Designing a minibinder against an acyl-ACP thioesterase-like domain from Akkermansia

The target here is an acyl-ACP thioesterase-like C-terminal domain-containing protein from unclassified Akkermansia. Acyl-ACP thioesterases as a family release fatty acids from their carrier protein. The binder is an 83-residue minibinder.

Target sequence: MKNLQPEVREWTAERRDMDSNRHINNAAYLVWALESLPEAWQEEHALIGIHLHFRKESHAGEQMKSLLFRQENLTCHHIMQGDELRAEAVLEWDV
Starting design: MELEYDIRLNKDGSIKVEVIDLDKNKILLEQEFSKDDENLLKKFEKADKKLKAILILVLKKLGRIEFNDKTKTYEIFINKFKN

The two are predicted to dock like this:
């Protein structure tokens, strides 16, 4: 997976993703991973497994980047701020 | 604090949840929920707020719970796992 060219998305972390409203910092990483996938993918396939490695919380106003690697029934997501890895997600899909 | 979440829907409709504190190398939560577990949401009431939020999102994505607008609560949707 590390040798593949990732699909890259960038966004700004917003207050609604942070603990001031929902206490969902860790959940925000899963939401961000899912949002990096096309809506058609999520409509066509069922999520059956989640592995999330939370490394460090993020804050509103930070510039975030998602590196998406796809292989077979797995999507692998690196959620970054600058060069710092904030979370890794490996999602398993019933394809 | 580094945390690792592993959440899986098994073919029999059960859900396995494991949460590990990687700094202390300690299991914070290890639970399996059968498809018929009536107390699924009550077992989450003891969870830390951040953990509860991610577990609710995952259970919703796995089709095990739905939000009831009338009661403003999440309810277990067991019938999705029959057959």
């Amino acid at each position: 997976m590390k040798n593949l060219q990732p699909e890259v998305r960038e966004w700004t972390a917003e207050r609604r993703d942070m603990d001031s409203n929902r206490h969902i910092n860790n959940a925000a990483y899963l939401v961000w991973a899912l949002e990096s996938l096309p809506e058609a993918w999520q409509e066509e396939h069922a999520l059956i497994g989640i592995h999330l490695h939370f490394r460090k919380e993020s804050h509103a106003g930070e510039q975030m980047k998602s590196l998406l690697f796809r292989q077979e029934n797995l999507t692998c997501h690196h959620i970054m701020q600058g060069d710092e890895l904030r979370a890794e997600a490996v999602l398993e899909w019933d394809v | 604090m580094e945390l690792e979440y592993d959440i899986r829907l098994n073919k029999d409709g059960s859900i396995k949840v494991e949460v590990i504190d990687l700094d202390k190398n300690k299991i914070l939560l290890e639970q399996e929920f059968s498809k018929d577990d009536e107390n699924l949401l009550k077992k989450f009431e003891k969870a830390d707020k951040k953990l509860k939020a991610i577990l609710i999102l995952v259970l919703k994505k796995l089709g095990r719970i739905e939000f009831n607008d009338k009661t403003k609560t999440y309810e277990i949707f067991i019938n999705k796992f029959k057959n």

The starting design sits on two neighboring features of the target: the strand from I48 to F54 and the helix that carries N26, A27, L30 and L34. The binder's first strand runs along the target strand, and backbone hydrogen bonds from the binder's L3, Y5, I7 and L9 pair with the target's F54, L52, I50 and I48. The binder's second helix covers the rest, with I54 against the target's N26 and A27, L57 against L30, V58 against I50, and K61 against L34 while also hydrogen-bonding to Q42. Charged and polar contacts surround this core: the binder's E2 with the target's R55 and H53, E4 with H51, R8 with E92, and K50 with E57.

Everything below, structures and verdicts alike, comes out of structure prediction; nothing has been measured at the bench. Each step is compared with the working design, meaning the best one so far.

The first step makes three substitutions in or beside strand 1: M1R, Y5F and I7L. The modelled interface is about as good as before, so the starting design stays the working design. F5 loses the hydrogen bond that Y5 makes to the target's N26, but it keeps its backbone bond to L52 and lies against both I50 and L52. L7 keeps the backbone bond to I50, and R1 is as marginal near F54 and R55 as M1 is. The tyrosine hydroxyl probably adds little here, since the aromatic ring still has greasy neighbors without it.

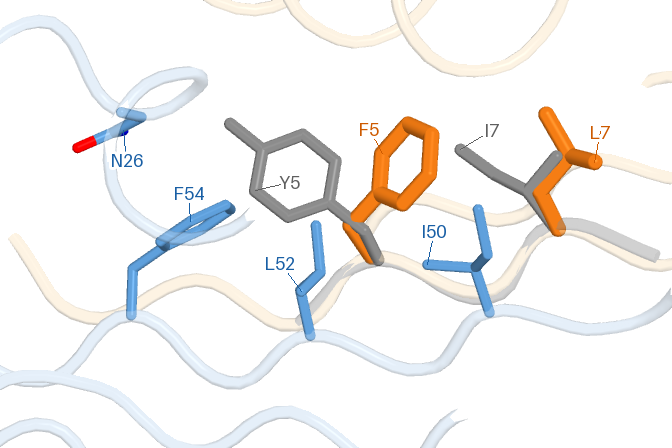
Y5F and I7L near the target's N26, I50, L52 and F54, with old side chains gray, new ones orange and target residues blue. Here and below, any dashes link polar atoms that lie close in one sampled model; only those that persist from model to model count as bonds in the text.

The next step combines E2A, I7H and K50N. It is expected to be a far weaker binder, and the working design is unchanged. Before the step, the binder's E2 pairs with the target's R55 and H53, I7 bonds through its backbone to I50, and K50 forms a salt bridge with E57. Afterwards the prediction no longer settles on a reliable placement, so there are no new contacts to compare. Two charged side chains are lost and a polar one enters the middle of the strand; any of these could contribute, and the step does not separate them.

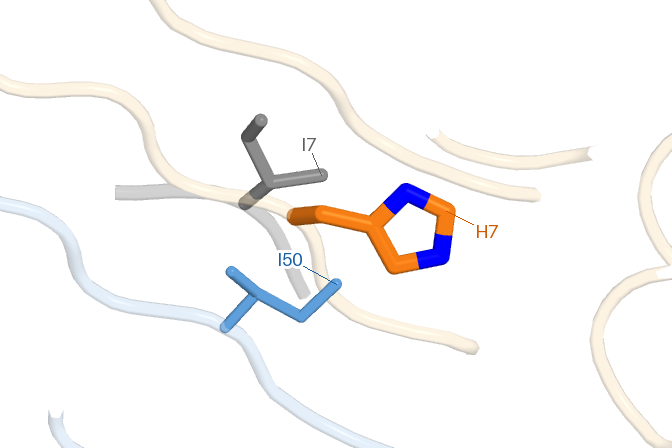
I7H beside the target's I50.

Still on the starting design, the third step brings L3M, I7L and L9M, all in strand 1. Binding is predicted to be essentially unchanged, so nothing is carried forward. All three residues keep their backbone bonds, to the target's F54, I50 and I48. M3 also gains contact with F54, while M9 gives up the side-chain contact that L9 has with I48. Swapping one flexible hydrophobic side chain for another likely keeps the strand's character intact.

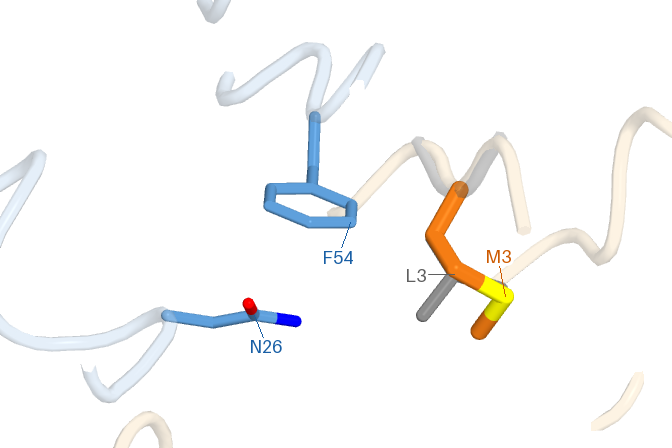
L3M near the target's N26 and F54.

Next come L3K and Y5L, again in strand 1. This pair is computed to be neither favorable nor unfavorable, and the starting design remains the working one. K3 holds the same backbone bond to the target's F54 as L3. L5 keeps both the backbone bond to L52 and the contact with its side chain, losing only the hydrogen bond to N26. The backbone bonds do not depend on which side chain is present, which may be why both changes are tolerated.

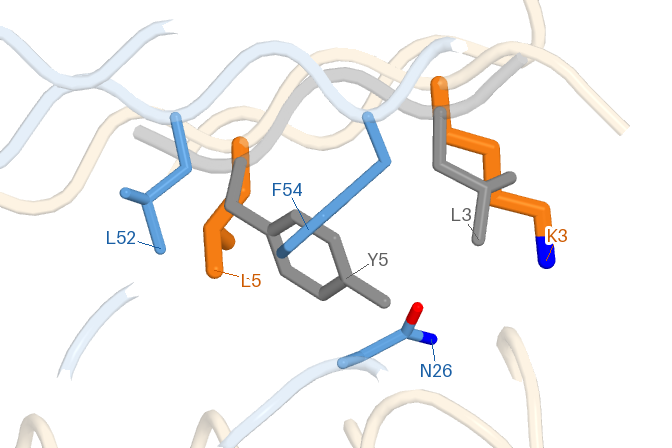
Y5L and L3K near the target's N26, L52 and F54.

The fifth step moves to helix 2 with L57V and K61Y. The modelled interface improves, and both substitutions are carried forward in a new working design. V57 touches the target's L30 and V31, where L57 reaches only L30. K61 lies along L34 and hydrogen-bonds to Q42; Y61 drops that bond but covers L34, L47 and W93. An aromatic ring plausibly suits this largely hydrophobic patch better than a lysine does, though the two substitutions arrive together and the credit cannot be divided. The binder's E4 also loses its contacts with H51, while D6 gains a hydrogen bond to that residue.

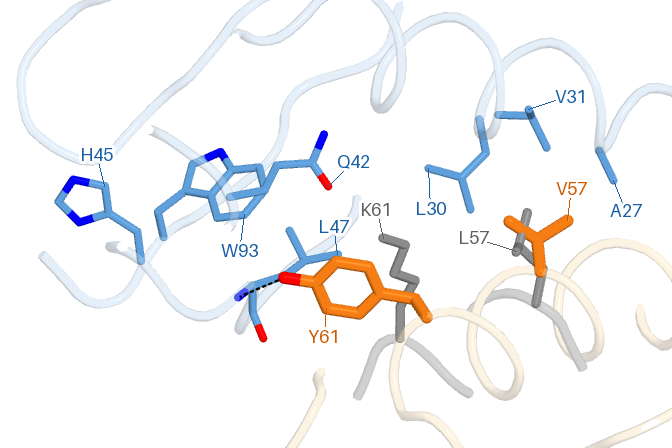
K61Y and L57V near the target's A27, L30, V31, Q42, H45, L47 and W93.

On this new working design, A53R and V58A change two more helix 2 positions. The result is predicted to bind about equally well, and the working design stays put. A53 is only marginally near the target's N25 and A27, whereas R53 rests against N25. V58 and A58 both sit at the fringe of L30 and I50. Since V58 makes so little contact in this model, trimming it to alanine probably costs little.

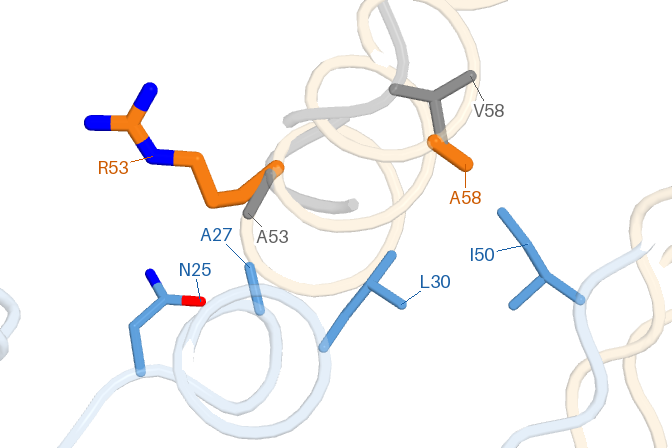
A53R and V58A near the target's N25, A27, L30 and I50.

Larger side chains come next: L3F, L9Y and V57W. Together they are predicted to impair binding, so they are dropped. The contacts alone would not suggest this. W57 spans the target's A27, L30, V31 and L34, more than V57 touches, and F3 gains contact with F54. Y9 keeps I48 but loses L47, and the binder's I54 loses F54. One possible reading is that so much added bulk fits poorly between the two surfaces, but the step does not show which residue is at fault.

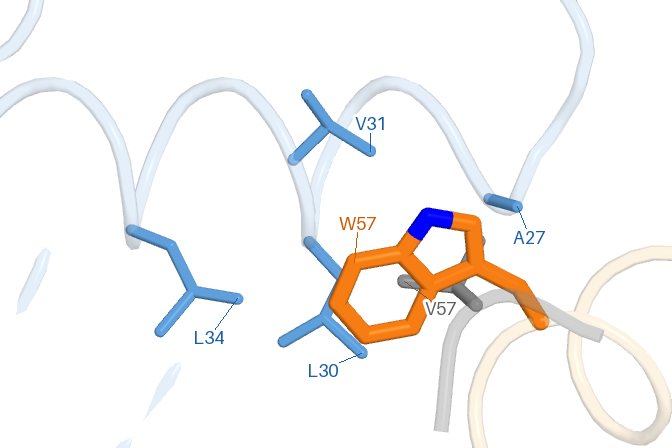
V57W near the target's A27, L30, V31 and L34.

The eighth step pairs R8N in strand 1 with L22M in a loop. Its expected binding is level with that of the working design, which is kept. The side chain of R8 hydrogen-bonds to the backbone of the target's I48 and forms a salt bridge with E92. N8 is too short and uncharged to replace that bridge, and has only slight contact with I48, H51 and E92. M22 stays against H53 just as L22 does. Meanwhile, the binder's Y61 gains a hydrogen bond to Q42, which may offset part of the loss.

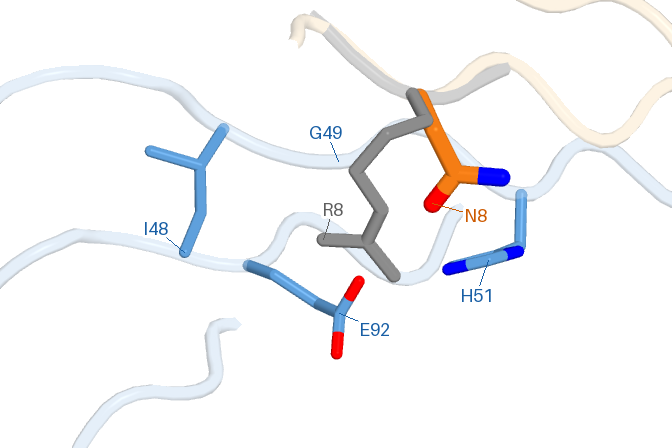
R8N near the target's I48, G49, H51 and E92.

Position 8 changes again in the following step, R8L with L62V. Once more the modelled interface neither improves nor deteriorates noticeably, and the working design stands. L8 gives up both the salt bridge to the target's E92 and the bond to the I48 backbone, keeping only a light touch on I48 and G49. Neither L62 nor V62 has a lasting contact with the target. The salt bridge therefore appears to count for little in these predictions.

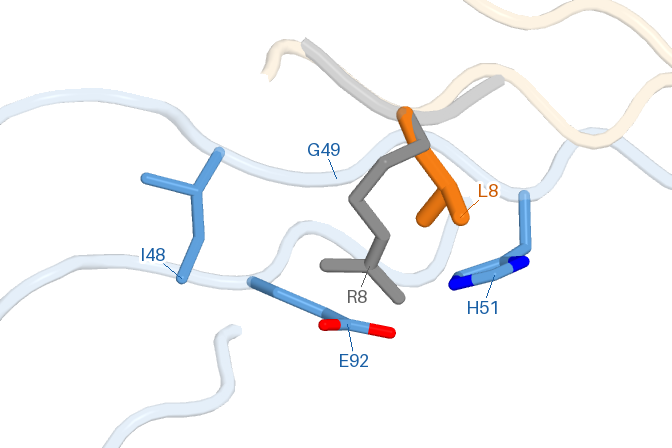
R8L near the target's I48, G49, H51 and E92.

Now D6S, L9R and A47V are tried together. This combination is computed to be unfavorable and is not kept. D6 hydrogen-bonds to the target's H51 and lies against it, while S6 is left with a faint contact. R9 retains the backbone bond to I48 but loses the side-chain contacts that L9 has with L47 and I48; a charged group is likely a poor match for those two hydrophobic residues. Position 47 is away from the target in either form. Losses at 6 and 9 coincide, so their shares are unknown.

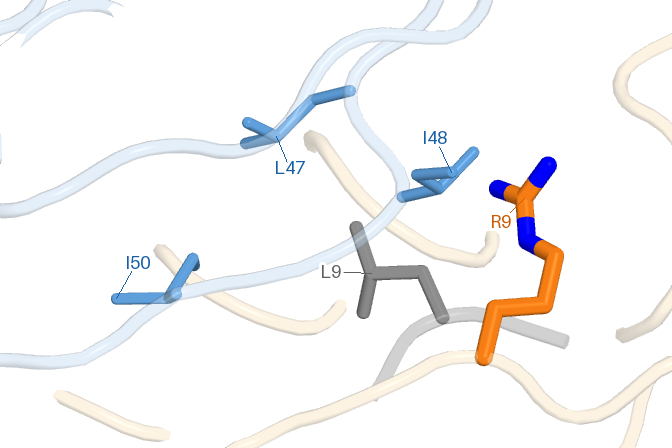
L9R near the target's L47, I48 and I50.

The next step joins R8Y in strand 1 to I54A in helix 2. It is expected to be a weaker binder, and the working design is retained. I54 sits against the target's A27, L52 and F54; A54 has no lasting contact there, and the binder settles in a somewhat different position. Y8 exchanges the polar links to I48 and E92 for contact with H51. Alanine is probably too small to fill the space isoleucine leaves, although R8Y is not tested apart from it.

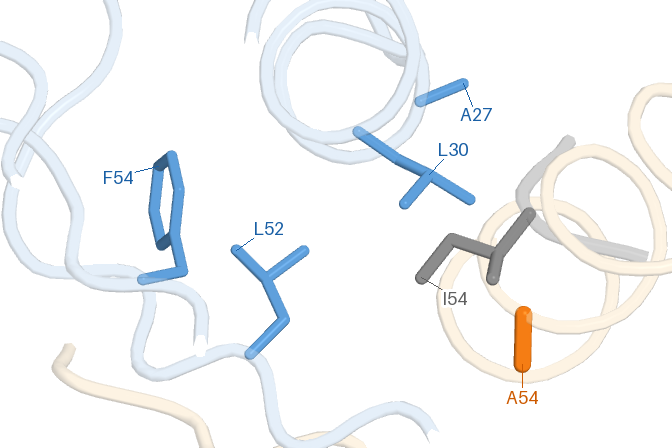
I54A near the target's A27, L30, L52 and F54.

Three scattered substitutions follow: E4R in strand 1, E32F in strand 3 and F44L in helix 1. This set is predicted to improve binding, and all three join the working design. The contacts do not explain why. E4 is only loosely near the target's H51, L52 and H53, R4 is just as loose near L52, and positions 32 and 44 do not touch the target before or after. Elsewhere, the binder's V58 now rests on I50 and Y61 hydrogen-bonds to Q42. No single substitution can be credited.

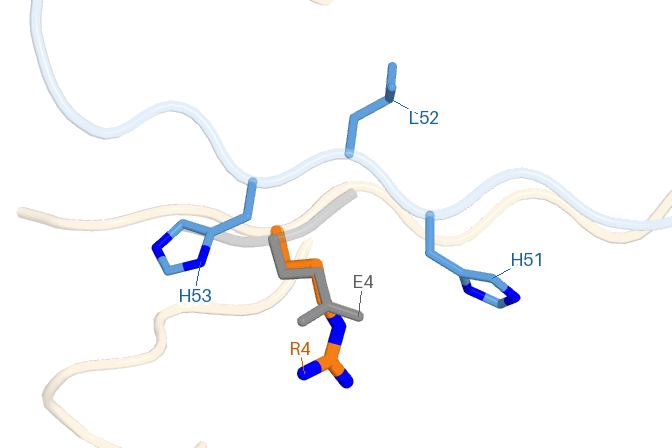
E4R near the target's H51, L52 and H53.

Against this updated working design, I7V, L9A and A53I are introduced together. The modelled interface deteriorates sharply, and the step is discarded. V7 and A9 both keep their backbone bonds, to the target's I50 and I48. A9 still touches I48 but no longer reaches L47, and I53 has only slight contact with A27. The smaller side chain at 9 may leave hydrophobic surface uncovered, yet the surviving contacts do not fully account for so large a drop.

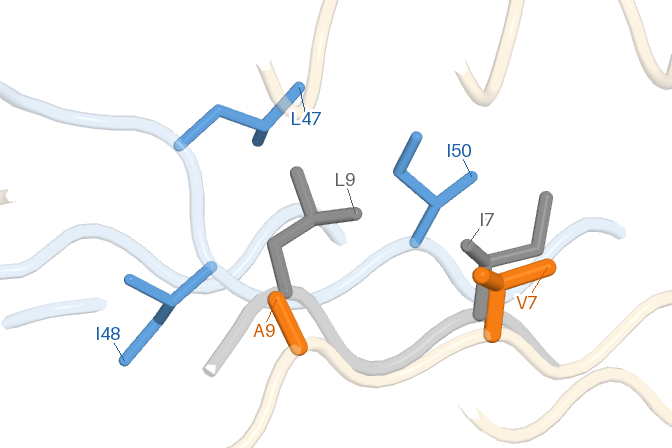
I7V and L9A near the target's L47, I48 and I50.

A53R and V58A now return, this time on the current working design. Their predicted effect is again close to nil, and they are not carried forward. R53 lies against the target's N25 and A27, which A53 hardly meets. A58 gives up the firm contact V58 has with I50, and the binder's L9 loses L47. New contacts, including a hydrogen bond from the binder's Y5 to N26, may balance those losses.

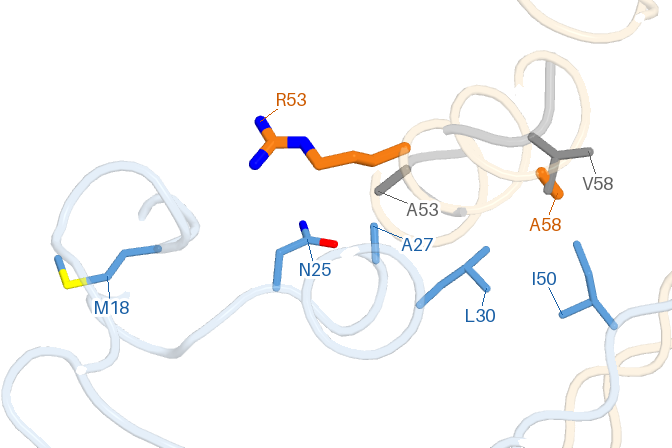
A53R and V58A near the target's M18, N25, A27, L30 and I50.

Strand 1 is altered once more with L3D and D6T. The pair is predicted to impair binding, leaving the working design as it was. D3 gains a backbone bond to the target's F54, where L3 has only passing contact with L52, H53 and F54. T6 still lies against H51 but loses the hydrogen bond D6 makes to it. An acidic side chain may simply suit that histidine better than a neutral one, though the effect of D3 is not separated.

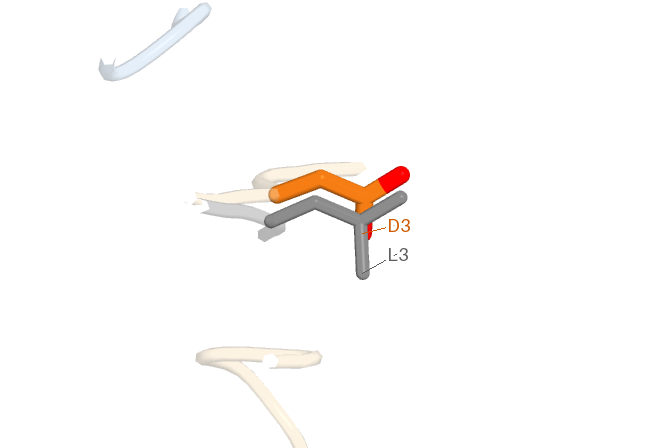
L3D, with no target residue close enough to be drawn.

The last step is K46S in helix 1 with A53R in helix 2. The computed binding is about the same, so neither is kept. Position 46 has no real contact with the target in either form. R53 forms a salt bridge with the target's D19 and rests on N25, a clear gain over A53 on paper. An added charge pair near the rim of a contact may bring little net benefit.

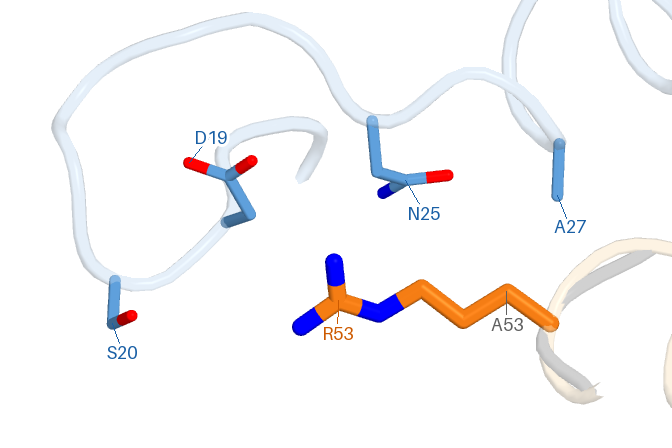
A53R near the target's D19, S20, N25 and A27.

The best design overall is therefore the one reached with E4R, E32F and F44L on top of L57V and K61Y. It is predicted to be a far stronger binder than the starting design.

Final design: MELRYDIRLNKDGSIKVEVIDLDKNKILLEQFFSKDDENLLKKLEKADKKLKAILIVVLKYLGRIEFNDKTKTYEIFINKFKN

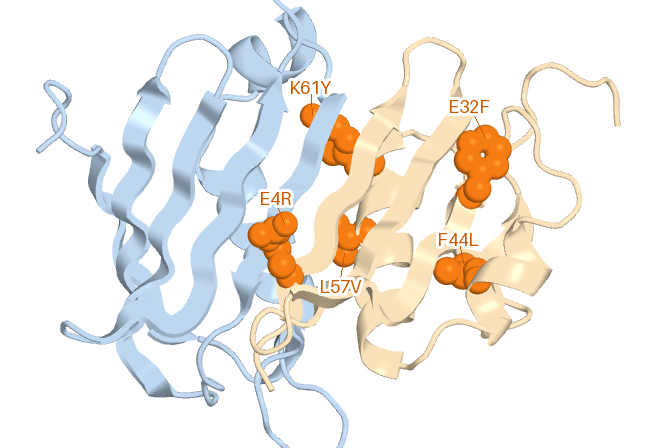
The whole final complex, with the target pale blue, the binder pale orange, and the side chains that differ from the start shown as orange spheres.

What do the predictions favor against this target? First, a binder strand whose backbone pairs with the target's I48, I50 and L52, through binder positions 9, 7 and 5. Position 5 accepts tyrosine, phenylalanine or leucine, so a hydrophobic side chain seems to be enough. Position 7 accepts isoleucine or leucine; histidine and valine appear only in combinations that fare far worse. Position 9 looks best with leucine or methionine, since tyrosine, arginine and alanine all appear in weaker combinations. Aspartate at 6 is worth keeping for the target's H51, as both steps that replace it are unfavorable, though never on its own.

Second, helix 2 should offer hydrophobic side chains to the target's A27, L30, V31, L34 and L47. Isoleucine at 54, valine at 57 and tyrosine at 61 do this in the final design. Alanine at 54 and tryptophan at 57 are best avoided, with the caution that each was tried alongside other changes. Position 58 tolerates alanine, and position 53 tolerates arginine without rewarding it.

Finally, extra contacts are not a reliable guide. The salt bridge from position 8 to the target's E92 can be lost at little predicted cost, and a new one from position 53 to D19 brings no predicted gain. The gain that comes with E4R, E32F and F44L is worth keeping as a set, because its cause remains unclear.